# Editing a nanobody against demethylmacrocin O-methyltransferase

Our target is demethylmacrocin O-methyltransferase, or possibly one domain of it: MDPPLTELAMKHGTDKHREGKVLITRQGTTMAVGGHLYAPHYDFHFGPLRHRAINVLEIGVGGFEDPNAGGESLRMWKEYFSKAQIVSLDYYDKTALQEDRIRIYHGSQDDPALLKRMHDECGGFDVIVDDGSHRCDHVIASFKILFPLLRSGGIYAVEDLETSYWRVTGGSSTDLNATTSSMGFFKSLLDGLNHKEFEIAGYEPTYFDKHIVSMTFYHNLVIIYKGNNDEESNVMVNNEMPEALASLWPEFDWMKKT

Our starting binder is a 124-residue nanobody: QVQLQESGGGLVQAGESLRLSCAASGGTSSLFGMGWFRQAPGKEREFVASILIQVDFPYAMDFVKGRFTISRDNSKNTLYLQMNSLKPEDTAVYYCAAKEDPDDYLDVSGYDYWGQGTQVTVSS

Predicted starting complex, target first:
Amino acid sequence: MDPPLTELAMKHGTDKHREGKVLITRQGTTMAVGGHLYAPHYDFHFGPLRHRAINVLEIGVGGFEDPNAGGESLRMWKEYFSKAQIVSLDYYDKTALQEDRIRIYHGSQDDPALLKRMHDECGGFDVIVDDGSHRCDHVIASFKILFPLLRSGGIYAVEDLETSYWRVTGGSSTDLNATTSSMGFFKSLLDGLNHKEFEIAGYEPTYFDKHIVSMTFYHNLVIIYKGNNDEESNVMVNNEMPEALASLWPEFDWMKKT
Amino acid sequence: QVQLQESGGGLVQAGESLRLSCAASGGTSSLFGMGWFRQAPGKEREFVASILIQVDFPYAMDFVKGRFTISRDNSKNTLYLQMNSLKPEDTAVYYCAAKEDPDDYLDVSGYDYWGQGTQVTVSS
């Protein structure tokens, strides 16, 4: 009997299903914040991987600078993914929270040398969850570094996309398409799902065009599948409209307009 | 076959700047990354900076961070290394390199194509 992730999220005291958490600021002020509704979405997407021998990375351990605080979601993932190795990193030293099937690194999520070393020492990743600093620049940097290192068929999740709209985290509520924000960046990747349809002679697809096969957006969460995005266009040949097909629609002269 | 040609090396005084260029030609269409390495006399070739082209991510080692800036002109397939505040310790042959695979981007062994190198000499 496999308990639903909603049960495990609450059992382990995470904020990933309904229940909020208490934050302590650097000034010592206590603040209560609400929880999220991520767990049902995660269970839907991660369910097929639940009993496979895989490597799962979650960026962020939690608990701020206390070396003995945090790790709730790592223990949730360990119970959910019955055969997985759970890997994490935190800006603060959380290595004291390591246990069987949970390995923790110390450093920044935007450090390519650290992320490469983690990948090589762990043997790669099948699932990556960004629950780290939530700074837009860190989210974007870690995605650019880690998505190429994610195994084909793997899943990349980014939590807490609300920071895309807040100036203190590098976001904007007045320029919703700014690619310097997390949401703006991820939205900018969407057209690449259809890159075979671009009418651009000699188009060279990016790594994201070639390997993002789907993106699903929920409230403050995006789920991205990696694979081979190589389905041929039903019409275009090498990003050009074939002349024979263009001649079939002379009365709809839009195909000849620039 | 990808070919790389460096230019812009020379002799300069400490504190001055140089801009290295690397023109890429031949089968460049799916290069994942390009970078700069350097080799001082009697030392091993070491990584300086790279751009992971296909994900648009520049990275430079800490020993040059803030002084060296890597950039690329996509329309000309040209990689640049802007070197500011040069020190005698930066004296080396600088090599342009390129790779097709996303793996091993910090290591000499991860790069498939190499230029002939350009000498940079920084006098005190």

We number residues sequentially along each chain, without an antibody scheme. Every structure and verdict here comes from computation, and no affinity has been measured.

The site is mostly helical. The target offers nonpolar surface at Pro112, Ala113, Ile145, Pro148, Tyr207 and Phe208, among the charges of Lys116, Asp120, Lys144 and Lys210. The nanobody meets it with all three CDR loops. Each round edits the best design so far, which we call the incumbent.

## Gln54Tyr

We begin in CDR2 with Gln54Tyr, which the calculation strongly disfavors. The binder's glutamine pairs backbone to backbone with the target's Tyr207, rests against that residue and hydrogen-bonds to Lys210. With tyrosine, no reliable pose emerges. A rigid ring may be unable to follow the slender amide's path.

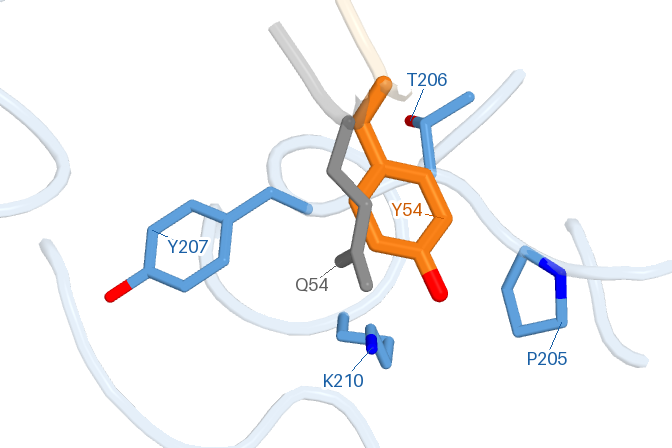
Gln54Tyr is overlaid on the incumbent's pose, old side chain gray and new orange, with target Pro205, Thr206, Tyr207 and Lys210 in blue. Only one of the repeated predictions is pictured each time, with dashes for its possible hydrogen bonds; the discussion ignores those that don't recur across predictions.

## Val55Phe

Next door, Val55Phe underperforms badly in silico. Valine nestles against the target's Lys144, Tyr207 and Phe208, whereas the variant cannot be placed with confidence. Both side chains are hydrophobic, so the likely difficulty is size.

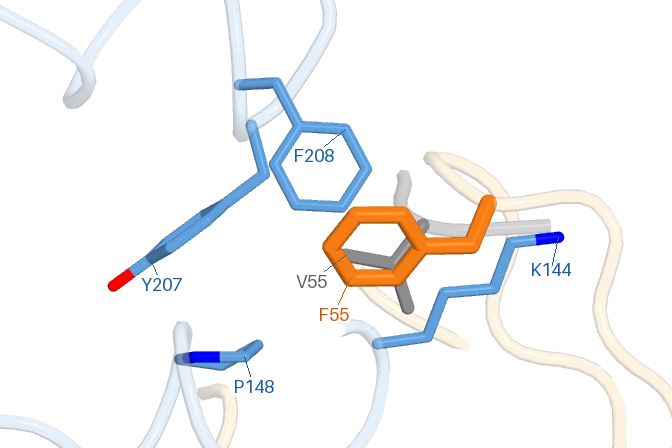
Val55Phe is overlaid on the incumbent's pose beside target Lys144, Pro148, Tyr207 and Phe208.

## Phe57Leu

Phe57Leu is heavily disfavored. The binder's ring lies across the target's Pro112, Ala141, Lys144 and Ile145, and with leucine the docking becomes uncertain. Leucine presumably lacks the broad, flat face to cover this patch.

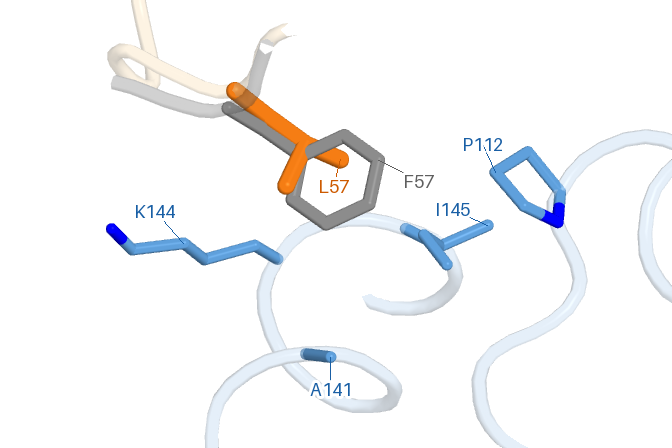
Phe57Leu is shown with target Pro112, Ala141, Lys144 and Ile145.

## Ser29Asn and Phe32Ser

In CDR1, Ser29Asn and Phe32Ser together underperform by a wide margin. Ser29 only grazes the target's Glu204, while Phe32 leans on its Pro148 and Tyr207. The variant has no dependable pose. Losing the ring is a plausible cause, but this round cannot separate the edits.

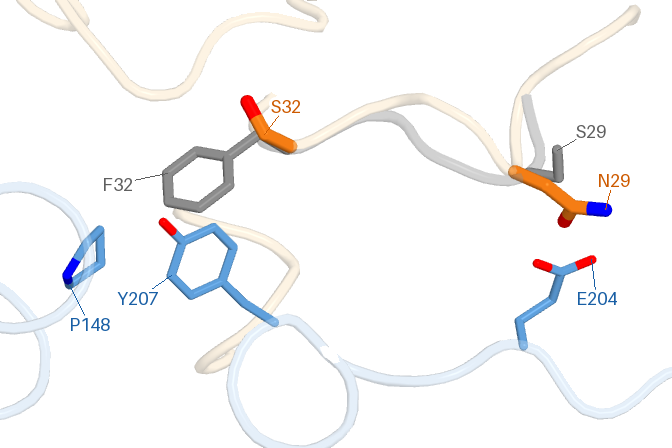
Ser29Asn and Phe32Ser are overlaid on the incumbent's pose near target Pro148, Glu204 and Tyr207.

## Gln54Met

The calculation also strongly disfavors Gln54Met, which yields no trustworthy pose. Methionine is flexible and close to glutamine in size, but it is a poor hydrogen-bond partner for the target's Lys210. Taken with tyrosine, this suggests that the position needs both a slim shape and a polar tip.

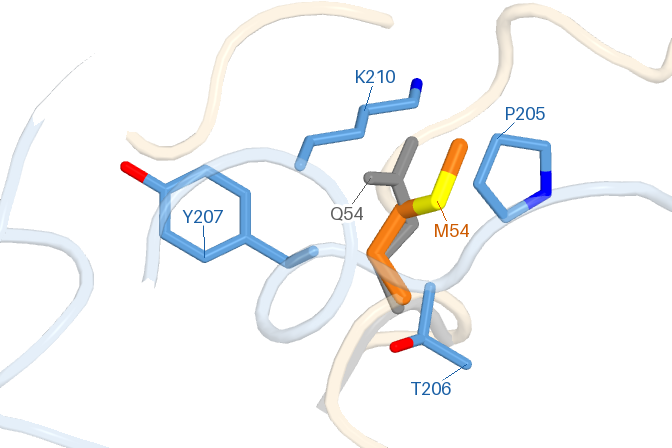
Gln54Met is shown with target Pro205, Thr206, Tyr207 and Lys210.

## Phe57Trp

Phe57Trp falls far short of the incumbent in silico. Phenylalanine's fit between the target's Pro112 and Ile145 gives way to an uncertain placement. Since smaller leucine and larger tryptophan both lose, we infer that the patch is selective for shape.

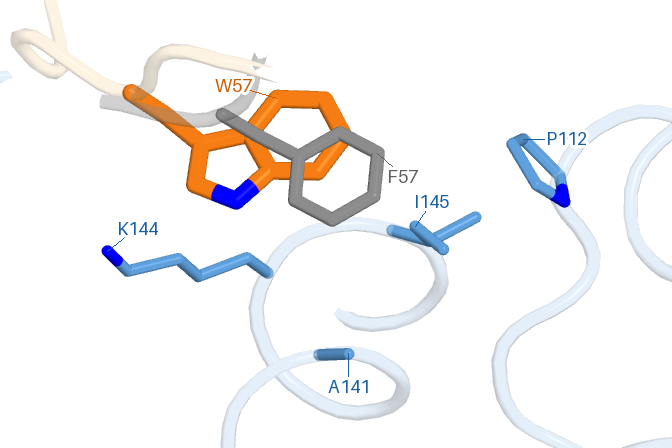
Phe57Trp is shown with target Pro112, Ala141, Lys144 and Ile145.

## Pro58Thr

Pro58Thr outperforms in silico and becomes the incumbent. Neither residue keeps contact with the target. Elsewhere, the binder's Asp56 gains a salt bridge to the target's Lys144, while the binder's Tyr105 loses its hydrogen bond to Pro112's backbone and its packing on Lys116. Removing proline's constraint may let CDR2 settle differently.

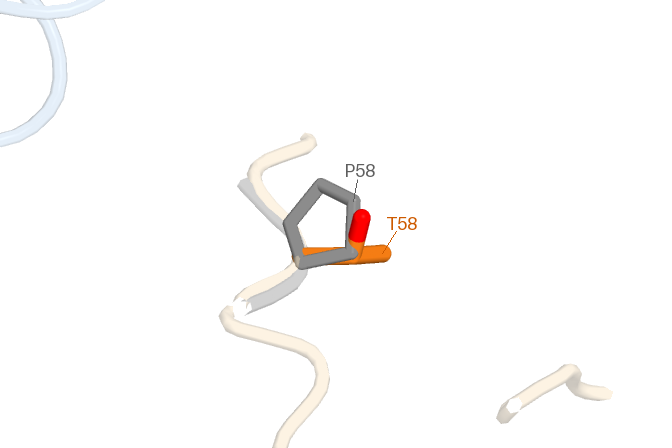
Pro58Thr is shown with no target residue close enough to draw.

## Asp56Asn

Asp56Asn is sharply disfavored by the calculation. Asparagine keeps the backbone hydrogen bond to the target's Lys144 but loses the salt bridge. With the shape nearly unchanged, the negative charge appears to be what matters.

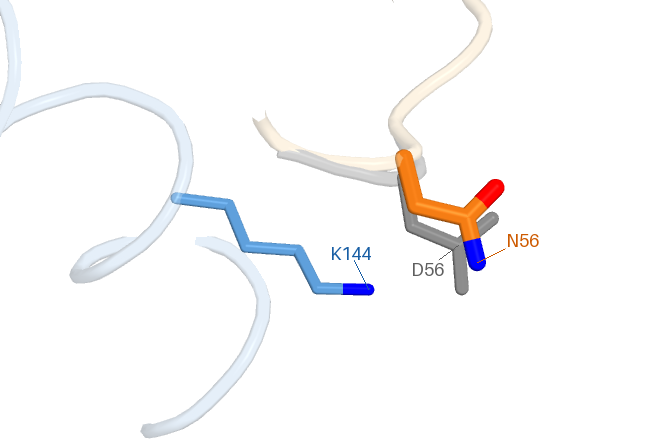
Asp56Asn is shown with target Lys144.

## Asp107Glu

In CDR3, Asp107Glu comes out about level, so we keep aspartate. Neither acid makes a lasting contact with the target in this comparison, which may be why the extra length hardly registers.

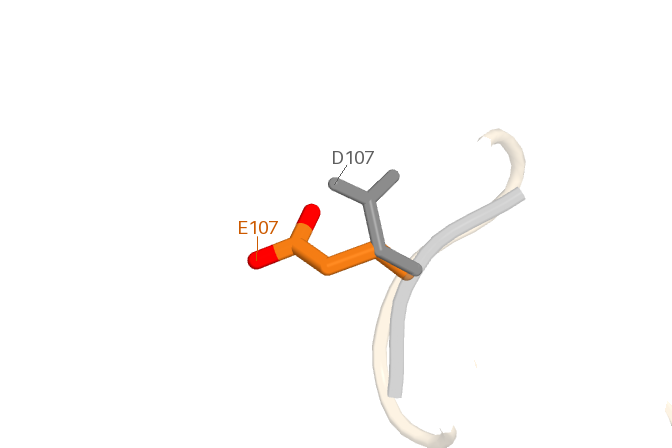
Asp107Glu is shown with no target residue close enough to draw.

## Phe32Tyr

Phe32Tyr outperforms by a wide margin in silico, and we carry it forward. The ring still rests on the target's Pro148 and Tyr207. In CDR3, Tyr105 now hydrogen-bonds to the backbone at the target's Pro112 and Lys116 and packs against that lysine again, while the binder's Asp104 loses its bridge to it. The added hydroxyl has no evident partner on the target, so its benefit may be indirect.

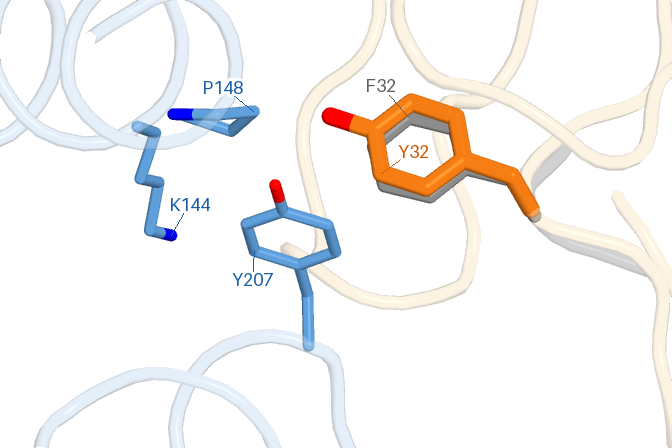
Phe32Tyr is shown with target Lys144, Pro148 and Tyr207.

## Leu52Phe and Glu100Leu

The calculation favors Leu52Phe with Glu100Leu, and both join the incumbent. Neither position holds a steady contact with the target before or after, so the contacts do not explain the gain. The more hydrophobic pair might support the loops, but we cannot credit either edit alone.

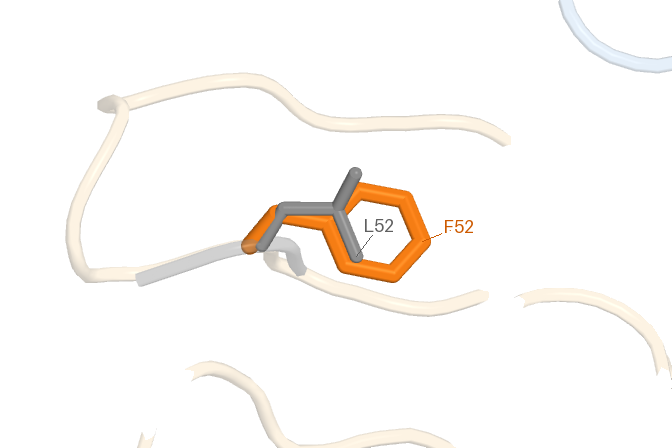
Leu52Phe is shown with no target residue close enough to draw.

## Leu106Val

Leu106Val underperforms in silico. Leucine reaches the target's Ala113 and Lys116, and shorter valine reaches only Ala113. The binder's Asp104 regains its bridge to Lys116, but Asp56 loses its bridge to Lys144, and Tyr105 trades its hydrogen bonds to the backbone at Pro112 and Lys116 for one at Ile145. Leucine's reach seems to help hold the wider arrangement.

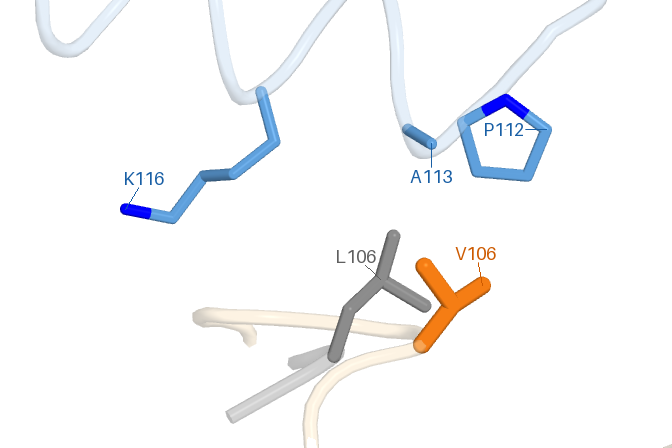
Leu106Val is shown with target Pro112, Ala113 and Lys116.

## Asp104Tyr

Asp104Tyr is strongly disfavored by the calculation. Aspartate sits near the like charge of the target's Asp120. Tyrosine instead packs on the target's Pro112, Ile145 and Leu149 and hydrogen-bonds to Lys144's backbone. That sounds attractive, but the binder's Tyr105 already uses this nonpolar surface in the incumbent. The new ring may compete with it and distort the fit.

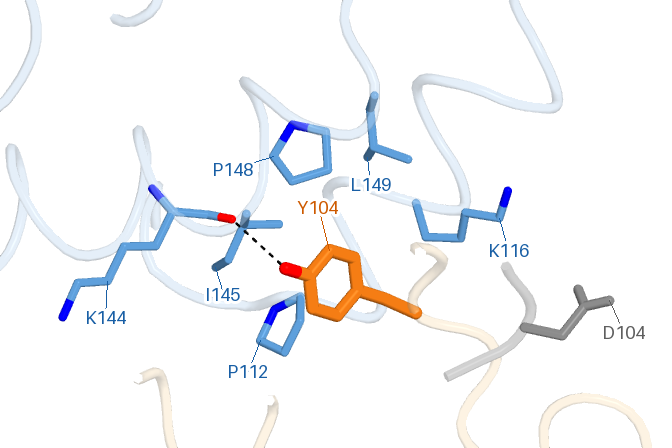
Asp104Tyr is shown with the old binder laid onto the new pose, near target Pro112, Lys116, Lys144, Ile145, Pro148 and Leu149.

## Tyr59Lys and Tyr105Thr

Combining Tyr59Lys with Tyr105Thr underperforms severely in silico. Tyr59 rests on the target's Pro112, while Tyr105 spans Pro112, Lys116, Ile145 and Leu149 and hydrogen-bonds to the target's backbone. Without them, no convincing pose remains. Lost aromatic packing is a reasonable explanation, though each edit's share is unknown.

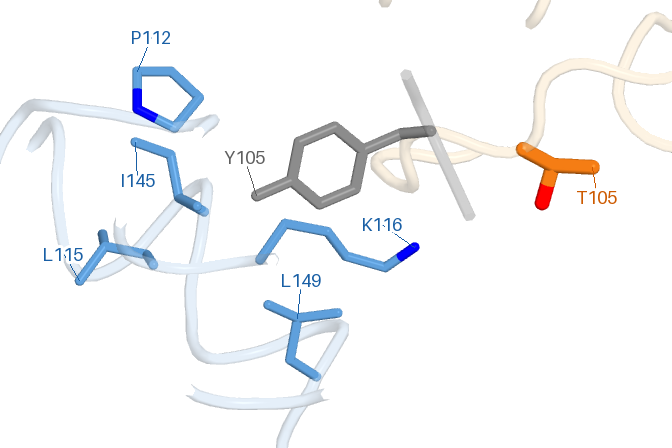
Tyr105Thr is shown with target Pro112, Leu115, Lys116, Ile145 and Leu149.

## Ser29Gln

Ser29Gln roughly ties with the incumbent, so serine stays. Both residues touch the target's Glu204, and the longer amide finds no new partner. This edge of the interface seems to tolerate either.

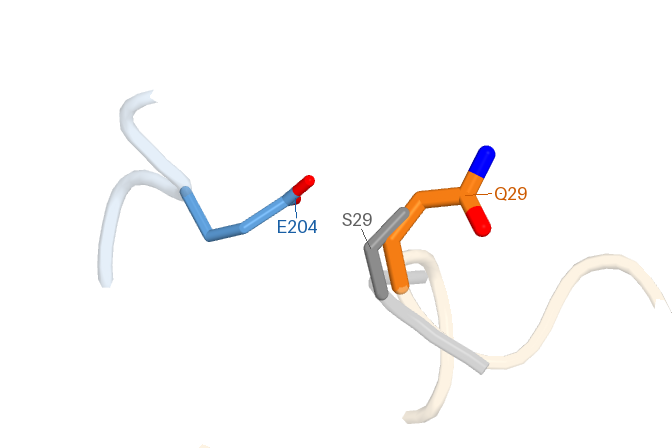
Ser29Gln is shown with target Glu204.

## What this target wants

The best design carries Phe32Tyr, Leu52Phe, Pro58Thr and Glu100Leu. It far outperforms the start in silico, with a confidently predicted interface.

Its sequence is: QVQLQESGGGLVQAGESLRLSCAASGGTSSLYGMGWFRQAPGKEREFVASIFIQVDFTYAMDFVKGRFTISRDNSKNTLYLQMNSLKPEDTAVYYCAAKLDPDDYLDVSGYDYWGQGTQVTVSS

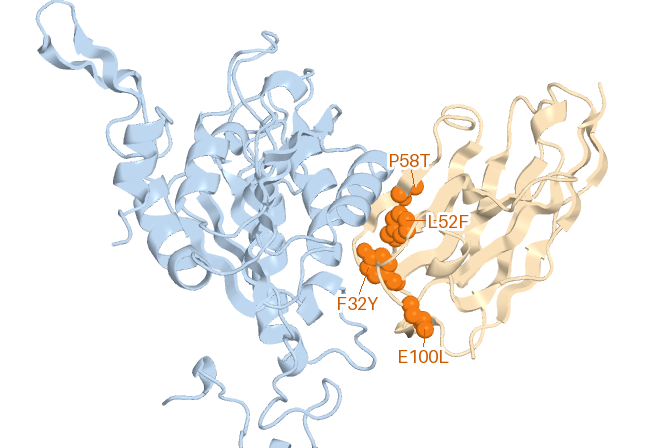
The final complex shows the target in pale blue and the binder in pale orange, with side chains that differ from the start as orange spheres.

In CDR2, the predictions favor a closely fitted run of residues. Gln54 offers a slim polar side chain to the target's Lys210, and Val55 stays compact against Tyr207 and Phe208. Asp56 supplies a negative charge for Lys144, and Phe57 lays a ring of matching size between Pro112 and Ile145.

Around this core, they favor the binder's Tyr32 on the target's Pro148 and Tyr207, and its longer Leu106 against Ala113 and Lys116. Binder Tyr59 and Tyr105 appear worth keeping, though they are tested only together. Away from the target, the predictions favor Thr58 and the pairing of Phe52 with Leu100.

They disfavor enlarging the binder's Val55, resizing Phe57, giving up the amide of Gln54 or the charge of Asp56, shortening Leu106, and putting tyrosine at 104, even though that ring finds new contacts.